# Designing a minibinder against a DinB-like domain-containing protein

The target is a DinB-like domain-containing protein from a Dehalococcoidia bacterium.

Target sequence: MTEADSVASLLEQIGAEQRRLRGLLTGRDPSLLAGRTPAGKWSVAENVRHLLFAEQAHLGRLLPGGPQWSTLGLPPTGMQRQERFRAMASAAPSIEDVFDAWSVAHASTRELAGRDTEEVRKALTRNLKHLRSHVTLIERLLRVRAGR

Starting binder sequence: DEVDIEELVHYIDDVAIAFDEEDDELWDLVDELPEQLREAEGDEEAIVEELIEFLTPEMLKVLKDYLKDHGEEAMAALVEEAYEEAKRQERRR

The two are predicted to dock like this:
């Protein structure tokens, strides 16, 4: 990823990662997606919920209506006690519902394509880096659970 | 036991979301920290020094609690050491 990427390119890269992740997880045994690790780390499903939350945090704040928080997202654990995130903390959605909600949230960010500013590019770059880090973690979790 | 730098970087990214969404200077610092931590891999004193340099005591406390909630006891202990040292430095002023 380069700092020279346009807003349109960054939006496309984010959408492409989301579609790739959905394709990676489609058809997998739901029990492999739902369980936390023996060490207590987030499951694949919890990581996907977190990516929905993170896109709304990074990008939704730039939209006229604000983040429009989905109850299907998952904030970091320390934030889950905040009143504004309480509904998210109690949710237990299917992974399919999470991807559907995330697709809607991402579609809302199309408005950013007309705003090629440094502020928007920085926010998109942050989200893309965060997204790729969690996709890498998810791929690692899938290898461990599937191979073992 | 051993601190996994890539996992620590992932947790720091998650915690940064929780702090002032409009503070671009904070975000720029958090974006730089991962490279510094990778260079400090295997050196716990250097890792502690980088954490203190880039994260506020408030962020260190949230990160420690987040790591404990995720079962990352070794990372949490290292971050707690950074938090305690940062608080000591603050009191000397």
């Amino acid at each position: 990823m380069t700092e020279a990427d346009s807003v349109a390119s960054l939006l496309e890269q984010i959408g492409a990662e989301q579609r790739r992740l959905r394709g990676l997880l489609t058809g997998r045994d739901p029990s492999l997606l739902a369980g936390r690790t023996p060490a207590g780390k987030w499951s694949v499903a919890e990581n996907v919920r977190h990516l929905l939350f993170a896109e709304q945090a990074h990008l939704g704040r730039l939209l006229p209506g604000g983040p429009q928080w989905s109850t299907l997202g998952l904030p970091p654990t320390g934030m889950q006690r905040q009143e504004r995130f309480r509904a998210m903390a109690s949710a237990a959605p299917s992974i399919e519902d999470v991807f559907d909600a995330w697709s809607v949230a991402h579609a809302s960010t199309r408005e950013l394509a007309g705003r090629d500013t440094e502020e928007v590019r920085k926010a998109l770059t942050r989200n893309l880096k965060h997204l790729r880090s969690h996709v890498t973690l998810i791929e690692r979790l899938l290898r461990v659970r599937a191979g073992r | 036991d051993e601190v996994d730098i890539e996992e620590l970087v992932h947790y720091i990214d998650d915690v940064a979301i929780a702090f002032d969404e409009e503070d671009d200077e904070l975000w720029d610092l958090v974006d730089e920290l991962p490279e510094q931590l990778r260079e400090a891999e295997g050196d716990e004193e250097a890792i502690v020094e980088e954490l203190i340099e880039f994260l506020t005591p408030e962020m260190l406390k949230v990160l420690k609690d987040y790591l404990k909630d995720h079962g990352e006891e070794a990372m949490a202990a290292l971050v707690e050491e950074a938090y305690e040292e940062a608080k000591r430095q603050e009191r000397r002023r």

All structures and binding outcomes here are computed predictions, not measurements.

Mutant 1. Here is what Y66F does to the starting binder: it lowers predicted affinity. Binder Tyr66 rests against target Trp42 and Pro76, and with phenylalanine there the binder cannot be placed reliably. Only a hydroxyl is removed, which suggests that this group matters. The starting design remains the template, the best design so far, from which each mutant is made.

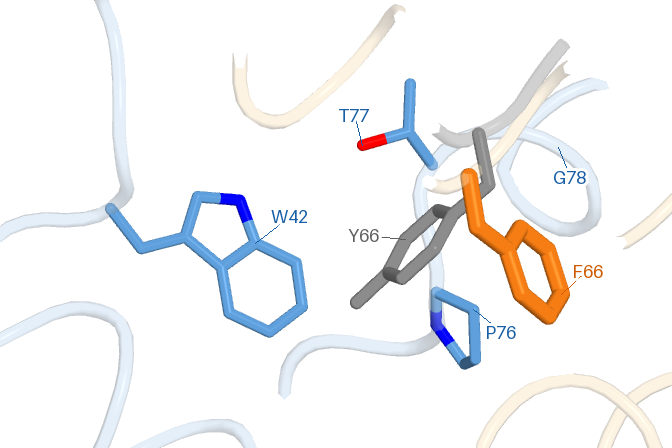
Y66F overlaid on the template's pose near target Trp42 and Pro76, with the old side chain gray, the new one orange and target residues blue. Throughout, dashed lines are the polar contacts of just the one model drawn; the description keeps to bonds found in a majority of the models.

Mutant 2. Together, I17M, D31N and D69N seem to hurt predicted binding. In the template, Ile17 nestles among target Phe53, Ala54, His58 and His130, while binder Asp31 grazes target Arg126 and binder Asp69 meets target Thr77. The mutant's placement is uncertain. Disturbing the well-surrounded isoleucine is a plausible cause, but the three replacements cannot be separated.

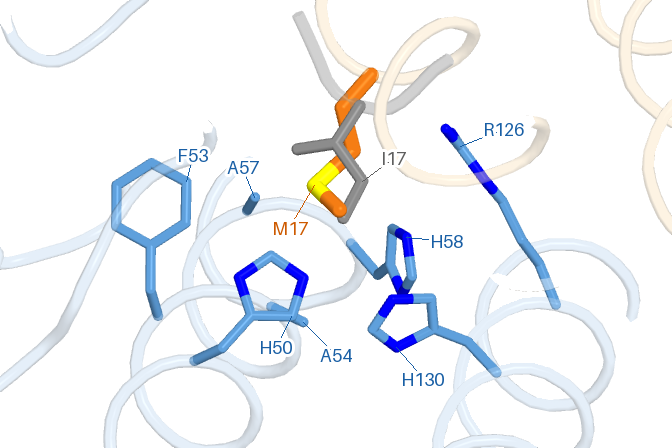
I17M among target Phe53, Ala54, His58 and His130.

Mutant 3. When D24Y is introduced into the template, modelled binding declines. Binder Asp24 only brushes target Arg61, and the mutant yields no dependable arrangement. A bulky, neutral ring may suit this positively charged neighborhood less well than a carboxylate.

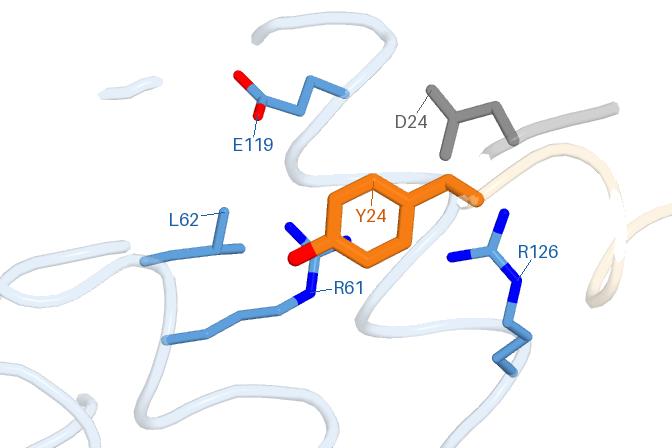
D24Y overlaid on the template's pose, with target Arg61, Glu119 and Arg126.

Mutant 4. Modelling suggests that, with D20L, the binder gains affinity. Its loop residue Asp20 has no consistent partner, whereas leucine makes light contact with target His58 and Arg61. Elsewhere, binder Val15 and Trp27 gain contacts with target Pro76 and Arg61 respectively, and binder Glu22 forms a salt bridge to target Arg84. Trading an unpaired charge for a nonpolar group may help the surfaces settle together. This mutant becomes the template.

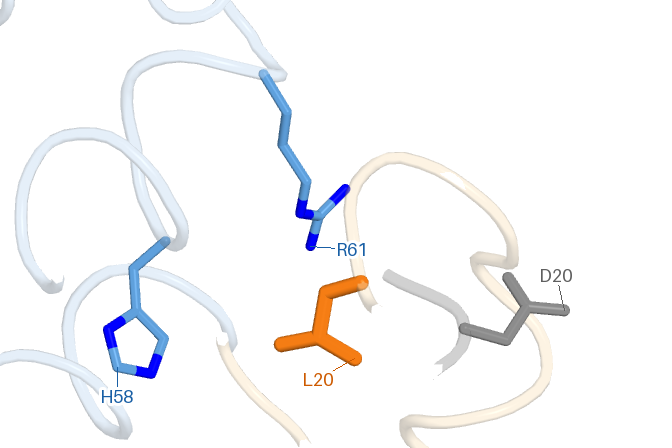
D20L beside target His58 and Arg61.

Mutant 5. The short version for I17L: worse binding is expected. Binder Ile17 now sits against target Ala54, Ala57, His58 and His130, and leucine leaves the binding geometry unresolved. The two side chains are equal in size and similarly hydrophobic, so this site probably discriminates by shape, preferring isoleucine's branch near the backbone.

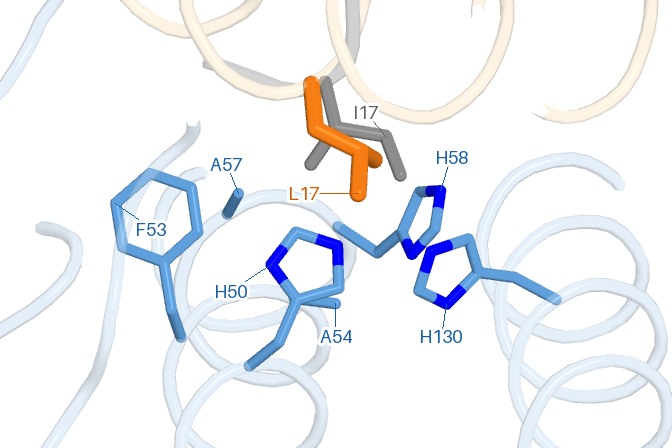
I17L among target Ala54, Ala57, His58 and His130.

Mutant 6. The combined effect of D13T, A18M and E21Y on predicted binding is strongly negative. Binder Asp13 skims target His130, binder Ala18 fits against target Phe53, Pro76 and Met79, and binder Glu21 touches target Pro67 while pairing with target Arg84. No trustworthy complex emerges for the mutant. Methionine may crowd the alanine's space, and tyrosine cannot keep the salt bridge, but neither is tested alone.

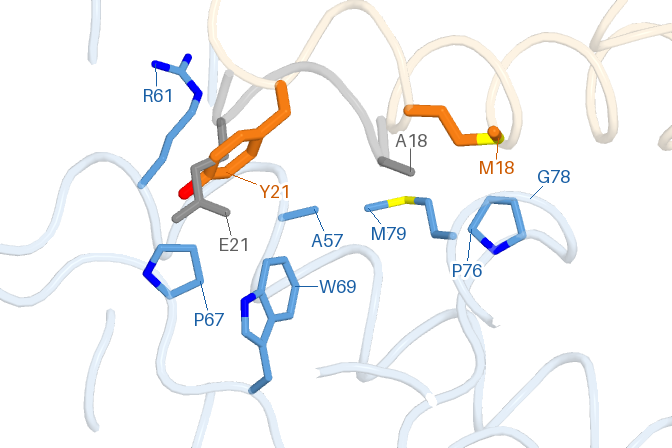
A18M and E21Y near target Pro67, Pro76 and Met79.

Mutant 7. Here is what D13L, E21D and D24E do together: they raise predicted affinity greatly. Binder Leu13 lies against target His130, which aspartate hardly reaches. Binder residue 21 gives up target Pro67 and Arg84 for a faint contact with Arg61, and binder residue 24 switches its salt bridge from target Arg61 to Lys122. The binder also shifts: its Asp4, His10 and Leu20 gain target Arg140, Leu137 and Ala57 respectively, while its His10, Val15 and Ala18 lose target Ser133, Pro76 and Phe53. Added nonpolar contact and glutamate's longer reach may both help, though no single replacement can be credited. All three enter the template.

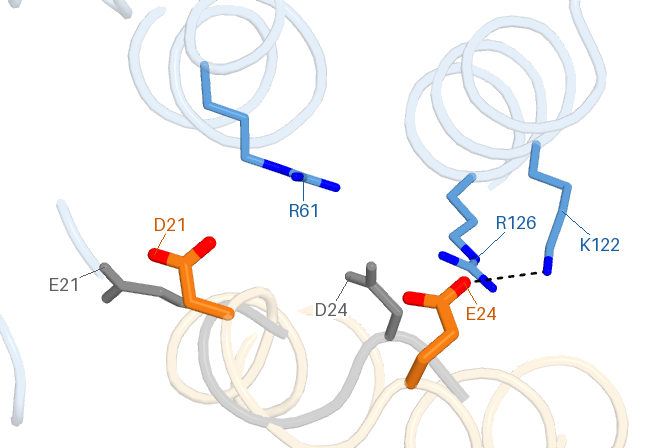
E21D and D24E near target Arg61, Lys122 and Arg126, with the old binder overlaid on the new pose.

Mutant 8. H10M seems to help predicted binding a great deal. On the binder's first helix, His10 contacts only target Leu137, whereas methionine lies across target Ser133, His134 and Leu137. A flexible, nonpolar chain probably follows this stretch of target helix better than a rigid, polar ring. The replacement is carried forward.

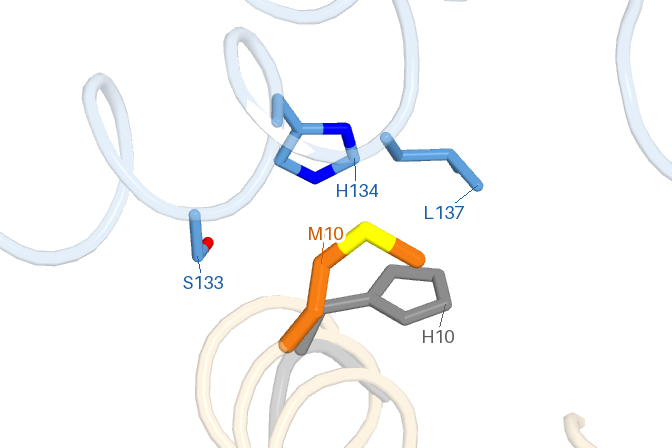
H10M beside target Ser133, His134 and Leu137.

Mutant 9. When D14I, E24Q and D31P are introduced, computed binding declines steeply. Binder Asp14 hydrogen-bonds to target His50, His130 and His134. Binder Glu24 forms salt bridges with target Lys122 and Arg126, and binder Asp31 pairs with that same arginine. The mutant, which has no reliable placement, lacks all three carboxylates, and proline may also distort its second helix. Any of these could contribute.

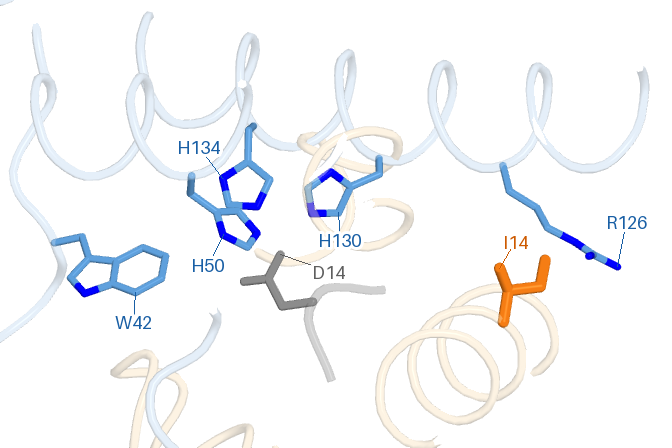
D14I overlaid on the template's pose, with target His50, His130 and His134.

Mutant 10. Modelling suggests that, with D14H, the binder loses much of its affinity. This isolates binder position 14, and the complex again becomes uncertain. Histidine can form hydrogen bonds, but its larger, usually neutral ring probably cannot reproduce those that a compact carboxylate makes with target His50, His130 and His134.

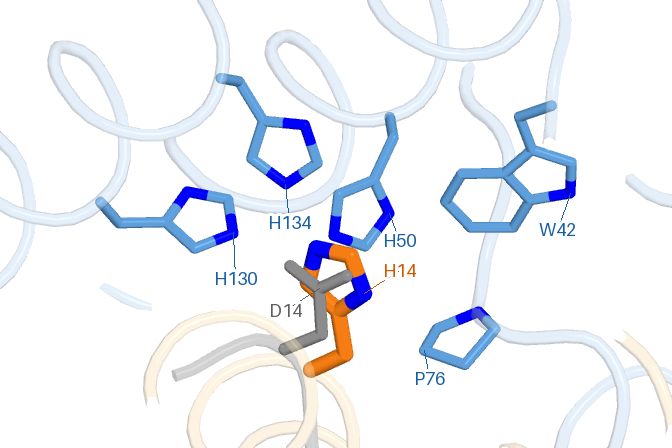
D14H among target His50, His130 and His134.

Mutant 11. The short version for H70N: far worse binding is expected. Binder His70 leans on target Trp42. Asparagine keeps that contact and adds hydrogen bonds to the backbone of target Trp42 and, through its own backbone, Lys41. Elsewhere, binder Ile17 gains target Ala57, and binder Glu24 pairs with target Arg61 but nears the like-charged target Glu119. Binder Leu13 loses target His130, and binder Leu20 loses target Ala57 and His58. These distant costs apparently outweigh the new bonds, so judge a replacement across the whole interface.

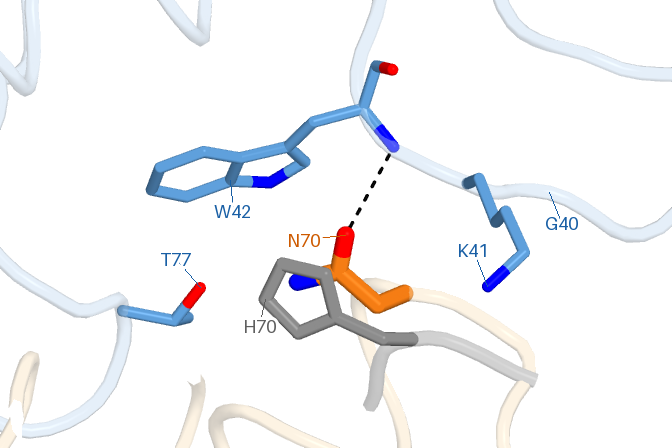
H70N beside target Lys41 and Trp42.

Mutant 12. The predicted effect of D4Y on binding is negative. Binder Asp4 forms a salt bridge with target Arg140, which tyrosine scarcely contacts. Aromatic rings can stack against arginine, but at this loop position the charge pair appears more useful.

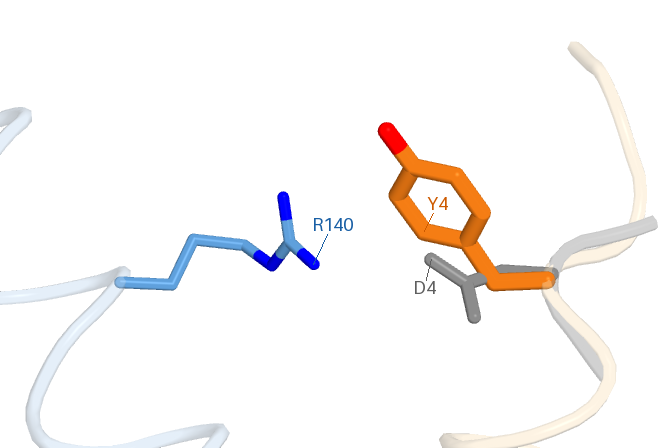
D4Y beside target Arg140.

Mutant 13. Here is what E24K, D69N and G71A do to the binder: they lower computed affinity. Its Glu24 bridges target Lys122 and Arg126, whereas lysine finds no lasting partner. Binder residue 69 stays against target Thr77, binder Ala71 meets target Ala39 more fully than glycine does, and binder Ile17 gains target Pro76. Charge reversal beside two positive residues is the likeliest cause, although it is not isolated.

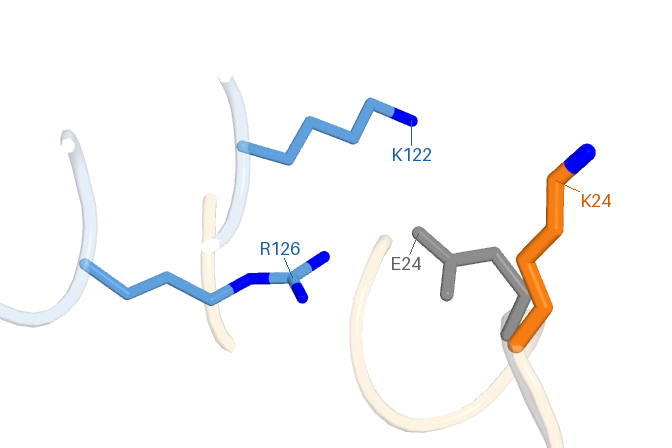
E24K near target Lys122 and Arg126.

Mutant 14. Together, D14R, E24D and Y66H seem to hurt predicted binding severely. They alter the binder residues that meet, respectively, the target's three histidines, its Lys122 and Arg126, and its Pro76 and Thr77. The mutant's placement is too uncertain to read contacts from. Given D14H, the long, positive arginine could be enough to explain the loss, but the other replacements may add to it.

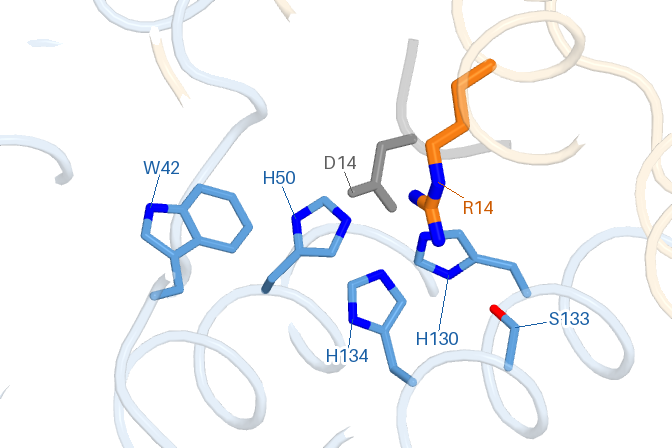
D14R overlaid on the template's pose, with target His50, His130 and His134.

Mutant 15. When Y66F is introduced into the current template, modelled binding declines. This time the complex is interpretable, and binder Phe66 touches target Pro76 and Thr77 just as tyrosine does. The hydroxyl is thus favored in both backgrounds, though the contacts do not show why.

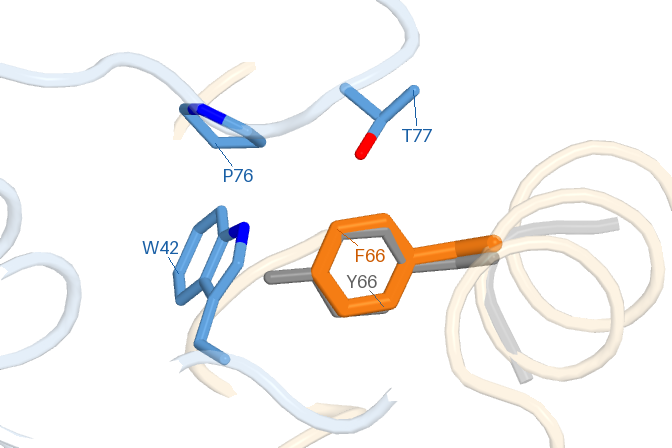
Y66F near target Trp42, Pro76 and Thr77.

The best design overall is mutant 8, which carries H10M, D13L, D20L, E21D and D24E. It is predicted to bind far better than the start, with a confidently modelled interface.

Final binder sequence: DEVDIEELVMYILDVAIAFLDEDEELWDLVDELPEQLREAEGDEEAIVEELIEFLTPEMLKVLKDYLKDHGEEAMAALVEEAYEEAKRQERRR

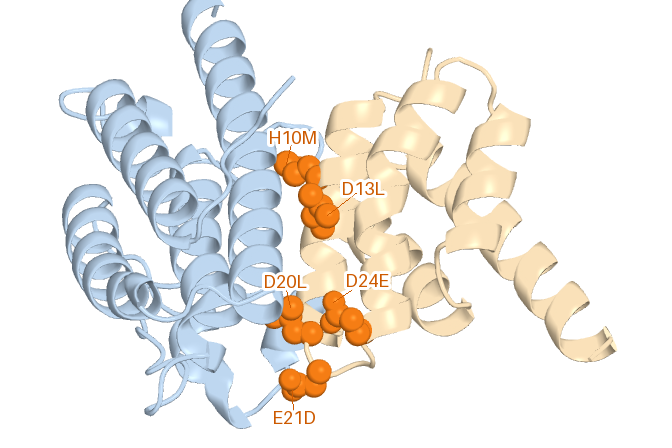
The final complex, with the target pale blue, the binder pale orange and side chains that differ from the start as orange spheres.

Against this target, the predictions favor a binder whose Asp14 hydrogen-bonds to target His50, His130 and His134, flanked by nonpolar side chains. Binder Met10 covers target Ser133, His134 and Leu137, binder Leu13 and Ile17 meet target His130, binder Ala18 meets target Met79, and binder Leu20 lies along target Ala57, His58 and Arg61. Single replacements support the choices at binder positions 10, 14, 17 and 20, while those at 13 and 18 rest on combined ones.

Around this center, the predictions favor acidic binder residues facing the target's positive charges: Asp4, Glu7 and Glu72 toward target Arg140 or Lys41, and Glu24, Asp28 and Asp31 toward target Lys122 or Arg126. On the binder's fourth helix, they favor Tyr66 against target Pro76 and Thr77, and His70 against target Trp42. They argue against replacing binder Asp14, removing or reversing the negative charge at binder positions 4 and 24, and assuming that conservative replacements such as I17L or Y66F are harmless.